Reading side chain changes in a minibinder against a Halovivax DUF7344 protein

The site on this DUF7344 domain-containing protein from Halovivax posed a problem of mixed chemistry. Greasy and aromatic side chains lay beside arginines, a glutamine and acidic groups, and a binder covering such a surface risks burying polar atoms without partners. All structures and binding outcomes here came from computer prediction, and none was measured in an experiment.

Target sequence: MSEEPVTIGTILDLCRDQYCRIAIRTLAEEQRSMTIDELSKVIFRDIYQTPITEASEDVLTDIRTSLYHAHLPKLAAKGHVTYDAERQLVEPTEQLTGVHSTLSTFLAGDSPAGIAD

Starting 64-residue binder: SEEVRELRRLRDYYGRRLAELERKAARGPLSGAERMEYYRLRHEYKGWAELYQAAVRYEERQAQ

The binder's second helix made most of the starting contacts. Its M36, Y39 and R40 lay against the patch around target Y48, its H43 and E44 met the polar region around target Q18 and R21, and its later turns covered target I8, L12, F106 and L107. Each mutant was built on the best design so far and compared with it.

The M36Y/R40H/E59L mutant was predicted to bind on par with the starting design. Binder Y36 kept methionine's packing on target F44 and Y48 and added a hydrogen bond to the backbone of target E54. The shorter H40 held target Y48 but lost I47, L59 made no steady contact, and binder R61 lost its salt bridge to target D110. Gains and losses may have cancelled, and the starting design stayed.

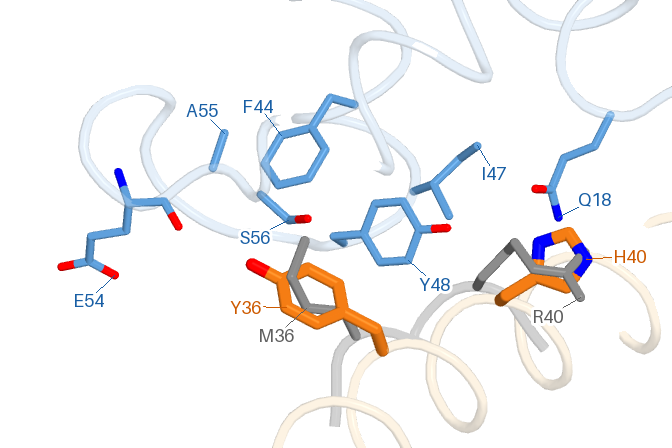
M36Y and R40H near target F44, I47, Y48 and E54, with old side chains in gray, new ones in orange and target residues in blue. In every panel, a dashed line is a polar contact in that particular model; some don't hold up in repeat predictions, and the text doesn't count them.

My read on R40E/W48F/A55R/E59L was a large loss in predicted affinity. The model could not place this binder reliably. Binder R40 had rested on target I47 and Y48, W48 on target L12 and R16, and A55 on target I8. Putting a long, charged arginine against that isoleucine looked costly, though no single mutation could be blamed.

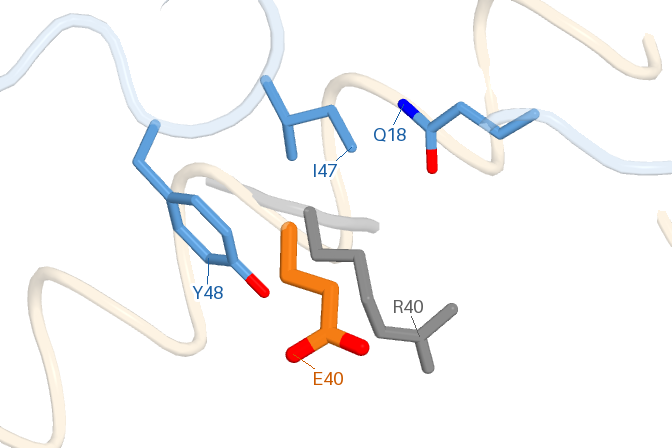
R40E beside target Q18, I47 and Y48.

The computed call for H43L was that binding went down. Binder H43 had hydrogen bonded to target Q18 and D46 while packing against I22 and I47. Leucine offers similar bulk but can make neither bond, which may explain why the mutant had no dependable binding geometry.

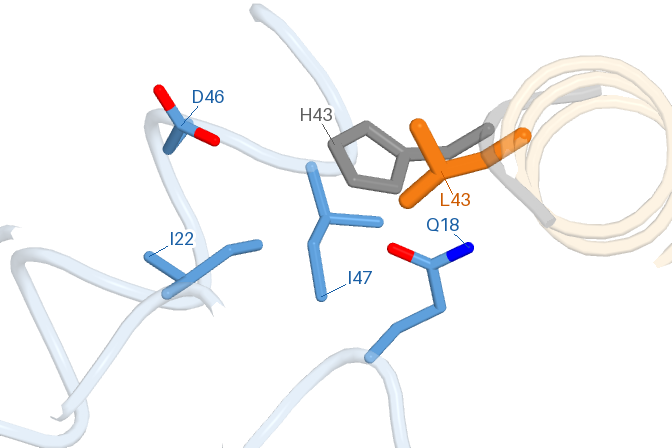
H43L among target Q18, I22, D46 and I47.

E59W was expected to bind about as well as the best design so far. Binder E59 had only grazed target I8, and tryptophan settled against it, but the salt bridge from binder R61 to target D110 disappeared. The extra nonpolar contact brought no net benefit, so the mutation was not kept.

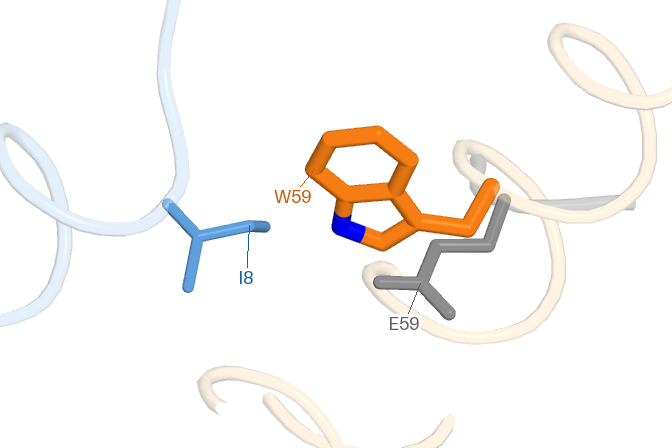
E59W next to target I8.

For Y39V/E44D/Y58G/E59I, the prediction was a steep drop in affinity. No trustworthy complex emerged. The mutations removed the binder rings resting on target Y48 and on target I8 and F106, and shortened the acid that had paired with target R21. Glycine also tends to destabilize a helix, so several causes were plausible.

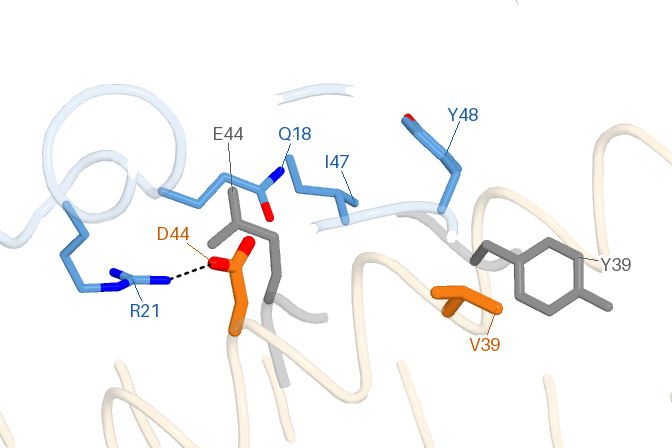
E44D and Y39V with target Q18, R21, I47 and Y48.

The call for E44K/K46R/E50P/R61D was sharply lower predicted binding. Two charge reversals put like charges where binder E44 had paired with target R21 and binder R61 with target D110. Proline, replacing a glutamate that lay on target L107, probably distorted the main binding helix as well. The model found no convincing placement.

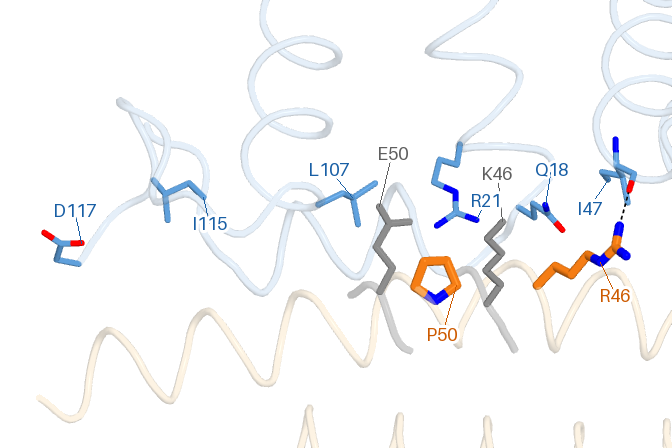
E50P and K46R with target Q18, R21, I47 and L107.

The H43I mutant was predicted to bind more weakly. As with leucine, its position on the target became uncertain. Isoleucine likewise could not replace histidine's hydrogen bonds to target Q18 and D46, suggesting that hydrocarbon alone did not suit this spot despite the target isoleucines nearby.

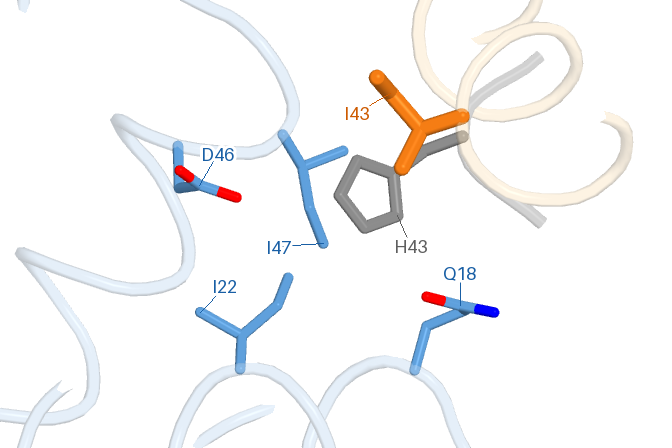
H43I among target Q18, I22, D46 and I47.

I read E3L/L7A/M36Y/H43R as a major loss in modelled affinity. There was no reliable complex to inspect. Alanine shortened the binder side chain that had covered target L12, and arginine, although polar, is much longer than the histidine that had fitted between target Q18 and D46. Either could have contributed.

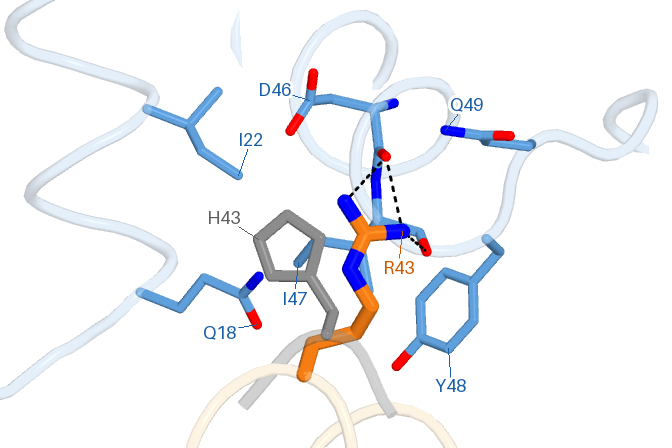
H43R with target Q18, I22, D46, I47 and Y48.

For E3M/L21A/L51F/E59F, computed binding went up. Binder L51 had packed on target L107, whereas F51 lay against target L12, C15 and R16. Binder F59 also reached target L12, while neither M3 nor A21 made steady contact. Elsewhere, the binder's G47 backbone gained a hydrogen bond to target R21, and its E6 lost a salt bridge to target R16. The phenylalanines plausibly covered the nonpolar surface better, but their effects were not isolated. All four mutations were carried forward.

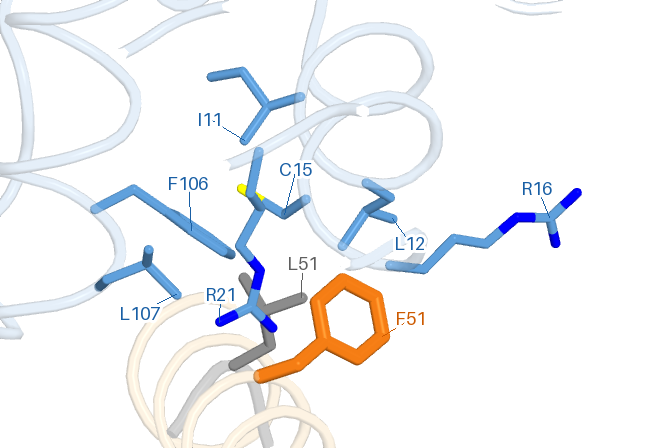
L51F with target I11, L12, C15, R16, F106 and L107.

R40A/E50L/F59L was expected to bind far more weakly than the new best design. Binder A40 still touched target Y48, but L50 gave up the salt bridge that E50 had by then formed with target R21, and L59 lost phenylalanine's contact with target L12. The bond from the binder's G47 backbone to target R21 also vanished, so leaving that arginine short of partners may have been part of the cost.

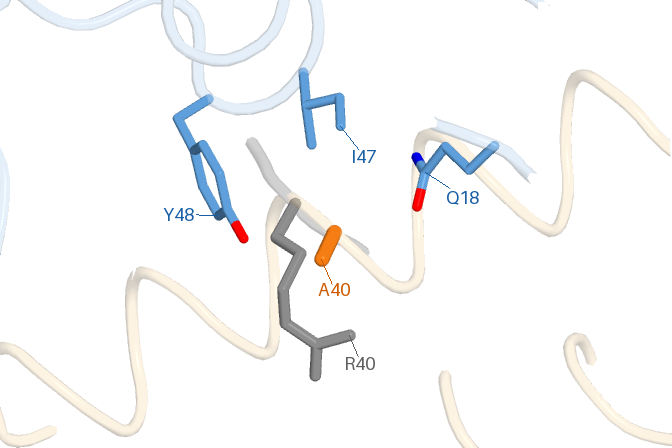
R40A beside target Q18, I47 and Y48.

My read on G47S was a large gain in predicted affinity. Glycine had met target R21 through a backbone hydrogen bond, while serine packed against it. Binder E6 regained its salt bridge to target R16 and binder R40 made a backbone hydrogen bond to target Q18, although binder E50 lost its pairing with target R21. Serine may have filled a small gap and steadied the helix, but the contacts did not fully explain so large an effect. G47S was kept.

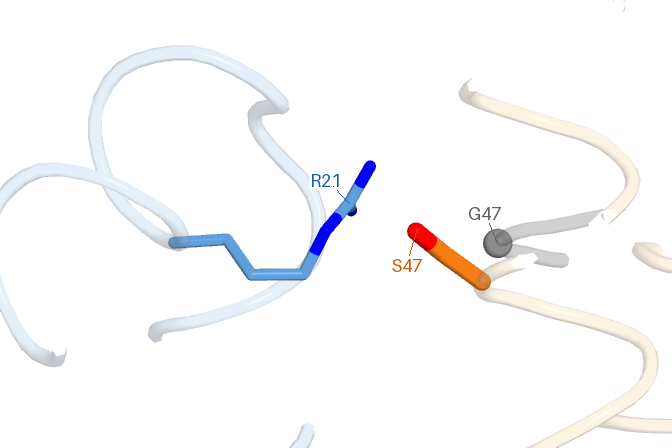
G47S next to target R21.

The call for M36T/S47D/A54E/A55T was a heavy fall in computed binding. The model could not settle on a complex. Threonine lacks the reach that let binder M36 cover target F44 and Y48, and A54E put a charge against target F106 and L107. Aspartate at binder position 47 might have seemed a natural partner for target R21, but it could not be judged separately.

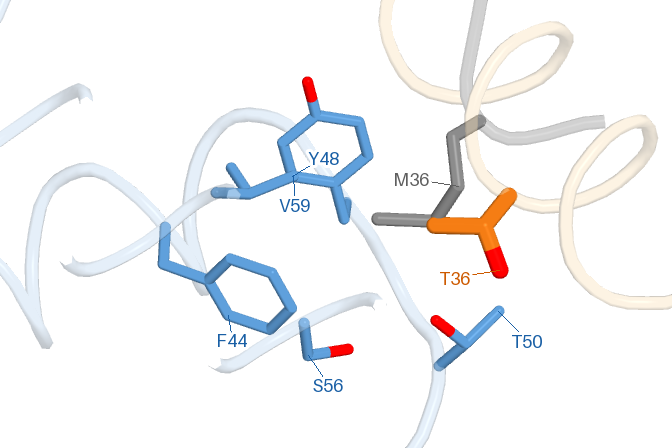
M36T, with the mutant overlaid on the earlier design's pose, near target F44, Y48 and V59.

The Y39I mutant was predicted to be a weaker binder. Isoleucine still packed on target Y48, but a branched side chain presumably matched that ring less well than tyrosine had. Contacts shifted elsewhere too, with the binder losing its salt bridge to target R16 and the backbone bond from its R40 to target Q18.

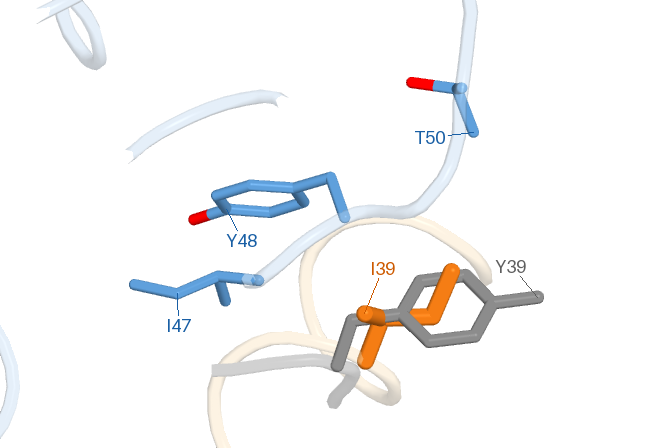
Y39I with target I47, Y48 and T50.

H43S, as I read the prediction, lost affinity. Serine kept a hydrogen bond to target Q18 and contact with I47, but no longer reached target D46 or I22. Unlike leucine and isoleucine in the earlier background, it left a well-defined complex, yet in this setting it replaced only part of what histidine had supplied.

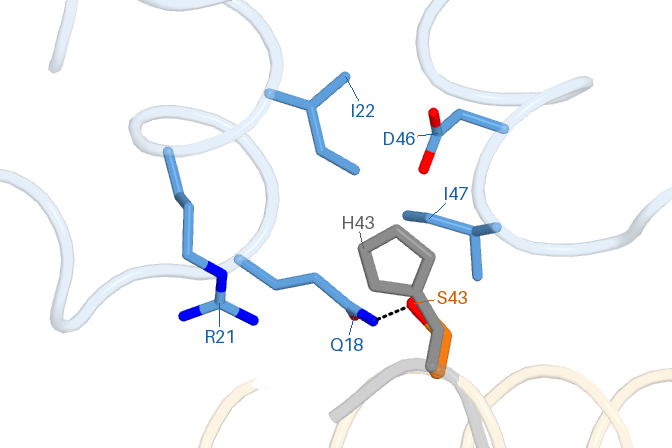
H43S among target Q18, R21, I22, D46 and I47.

For M3S/H43F/E50I, modelled binding was far lower. Binder F43 packed on target Q18, I22 and I47 but made neither of histidine's hydrogen bonds, again hinting that filling the space was insufficient. Binder S3 also lost most of methionine's packing on target I8 and L12, and I50 only brushed target L107.

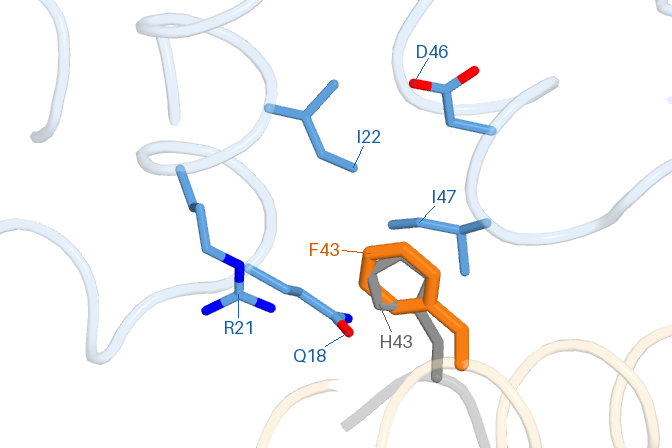
H43F among target Q18, R21, I22, D46 and I47.

M3Q/H43S/W48N was expected to bind more strongly than the best design so far. Binder W48 had lain on target C15 and R16, whereas N48 hydrogen bonded to target R21, as did binder S47. Binder S43 engaged target Q18 through both side chain and backbone, F51 gained contacts with target I11 and R16, and Q3 scarcely met the target. Since H43S alone had lowered predicted binding, its value evidently depended on the accompanying changes. Perhaps removing the bulky tryptophan let the helix seat differently. All three mutations were carried forward.

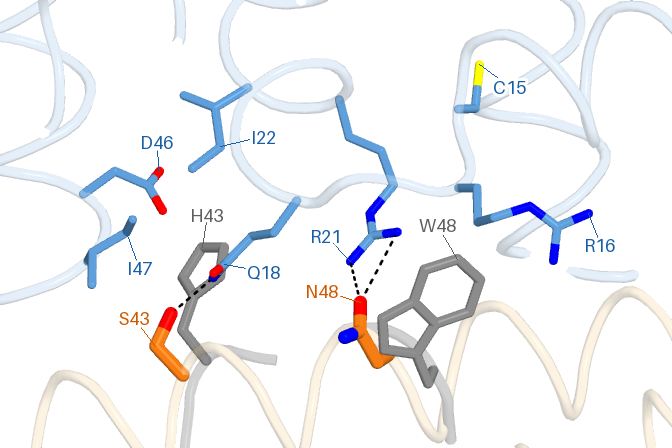
H43S and W48N with target C15, R16, Q18, R21, D46 and I47.

My read on Y39M/F51G/R61D was a loss in predicted affinity. Binder F51 had nestled among target I11, L12, C15, R16, R21, F106 and L107, and glycine left that space nearly empty. Binder D61 lost arginine's hydrogen bond to the backbone of target G109, while M39 still covered target Y48. The missing ring seemed the likeliest cause, though it was not tested alone.

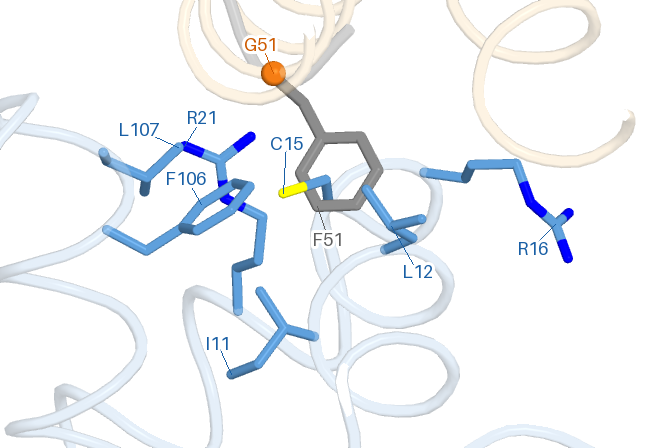
F51G with target I11, L12, C15, R16, R21, F106 and L107.

The call for L10N/Y52R/A54R/R57Y was much weaker computed binding. Binder Y52 had hydrogen bonded to target R16. Its replacement bonded to that residue's backbone but brought positive charge close to target R16 and R21, which probably repelled it. Binder R54 gained bonds to the target backbone at L107 and G109, Y57 lost arginine's bond to L107, and N10 made little contact.

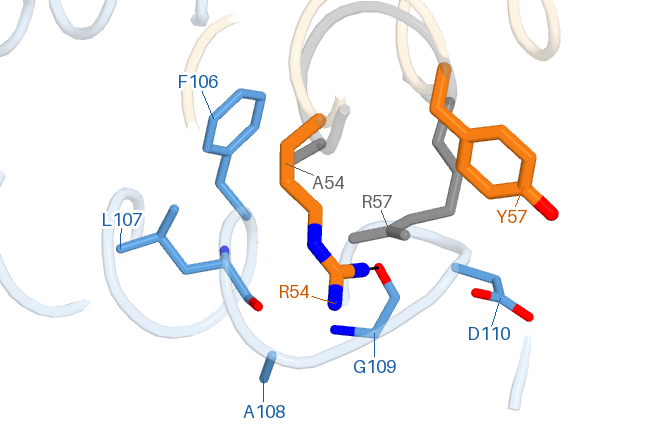
A54R and R57Y with target F106, L107, G109 and D110.

The best design overall was therefore the M3Q/H43S/W48N mutant, which differed from the start by E3Q/L21A/H43S/G47S/W48N/L51F/E59F. It was predicted to bind far better than the starting design, with a confidently modelled interface.

Final binder: SEQVRELRRLRDYYGRRLAEAERKAARGPLSGAERMEYYRLRSEYKSNAEFYQAAVRYFERQAQ

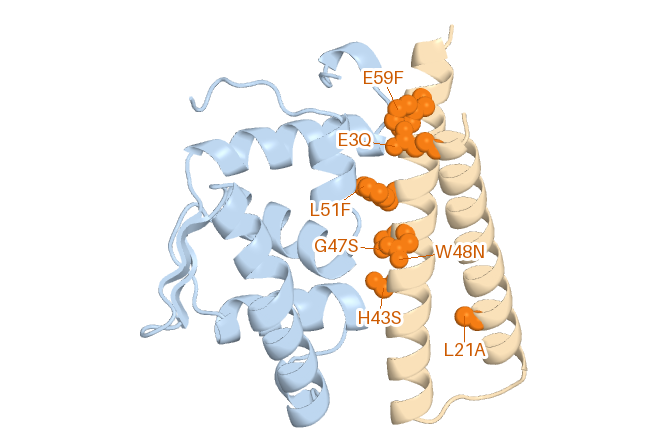
The whole final complex, with the target in pale blue, the binder in pale orange and side chains that differ from the start as orange spheres.

Taken together, the predictions favored one helix carrying nonpolar contacts on either side of a polar middle. At one end, binder M36, Y39 and R40 supplied long or aromatic side chains for the patch around target Y48, with tyrosine preferred to isoleucine at 39. Toward the other, binder F51 filled the space between target L12, C15, F106 and L107, the small A54 and A55 lay against target F106, and aromatic Y58 and F59 covered target I8. Binder R57 and R61 hydrogen bonded to the target backbone at L107 and G109. Much of this rested on contacts and combined mutations, so individual contributions remained uncertain.

In the middle, the predictions favored neutral hydrogen bonding groups: serine at binder 47 and asparagine at 48 for target R21, tyrosine at 52 for target R16, and a polar partner at 43 for target Q18. That partner was histidine, with serine favored only alongside M3Q/W48N. The predictions argued against a purely hydrophobic residue at binder 43 and, less directly, against positive charge near target R16 and R21, stripping the ring from binder 51, or putting proline or glycine into the binding helix.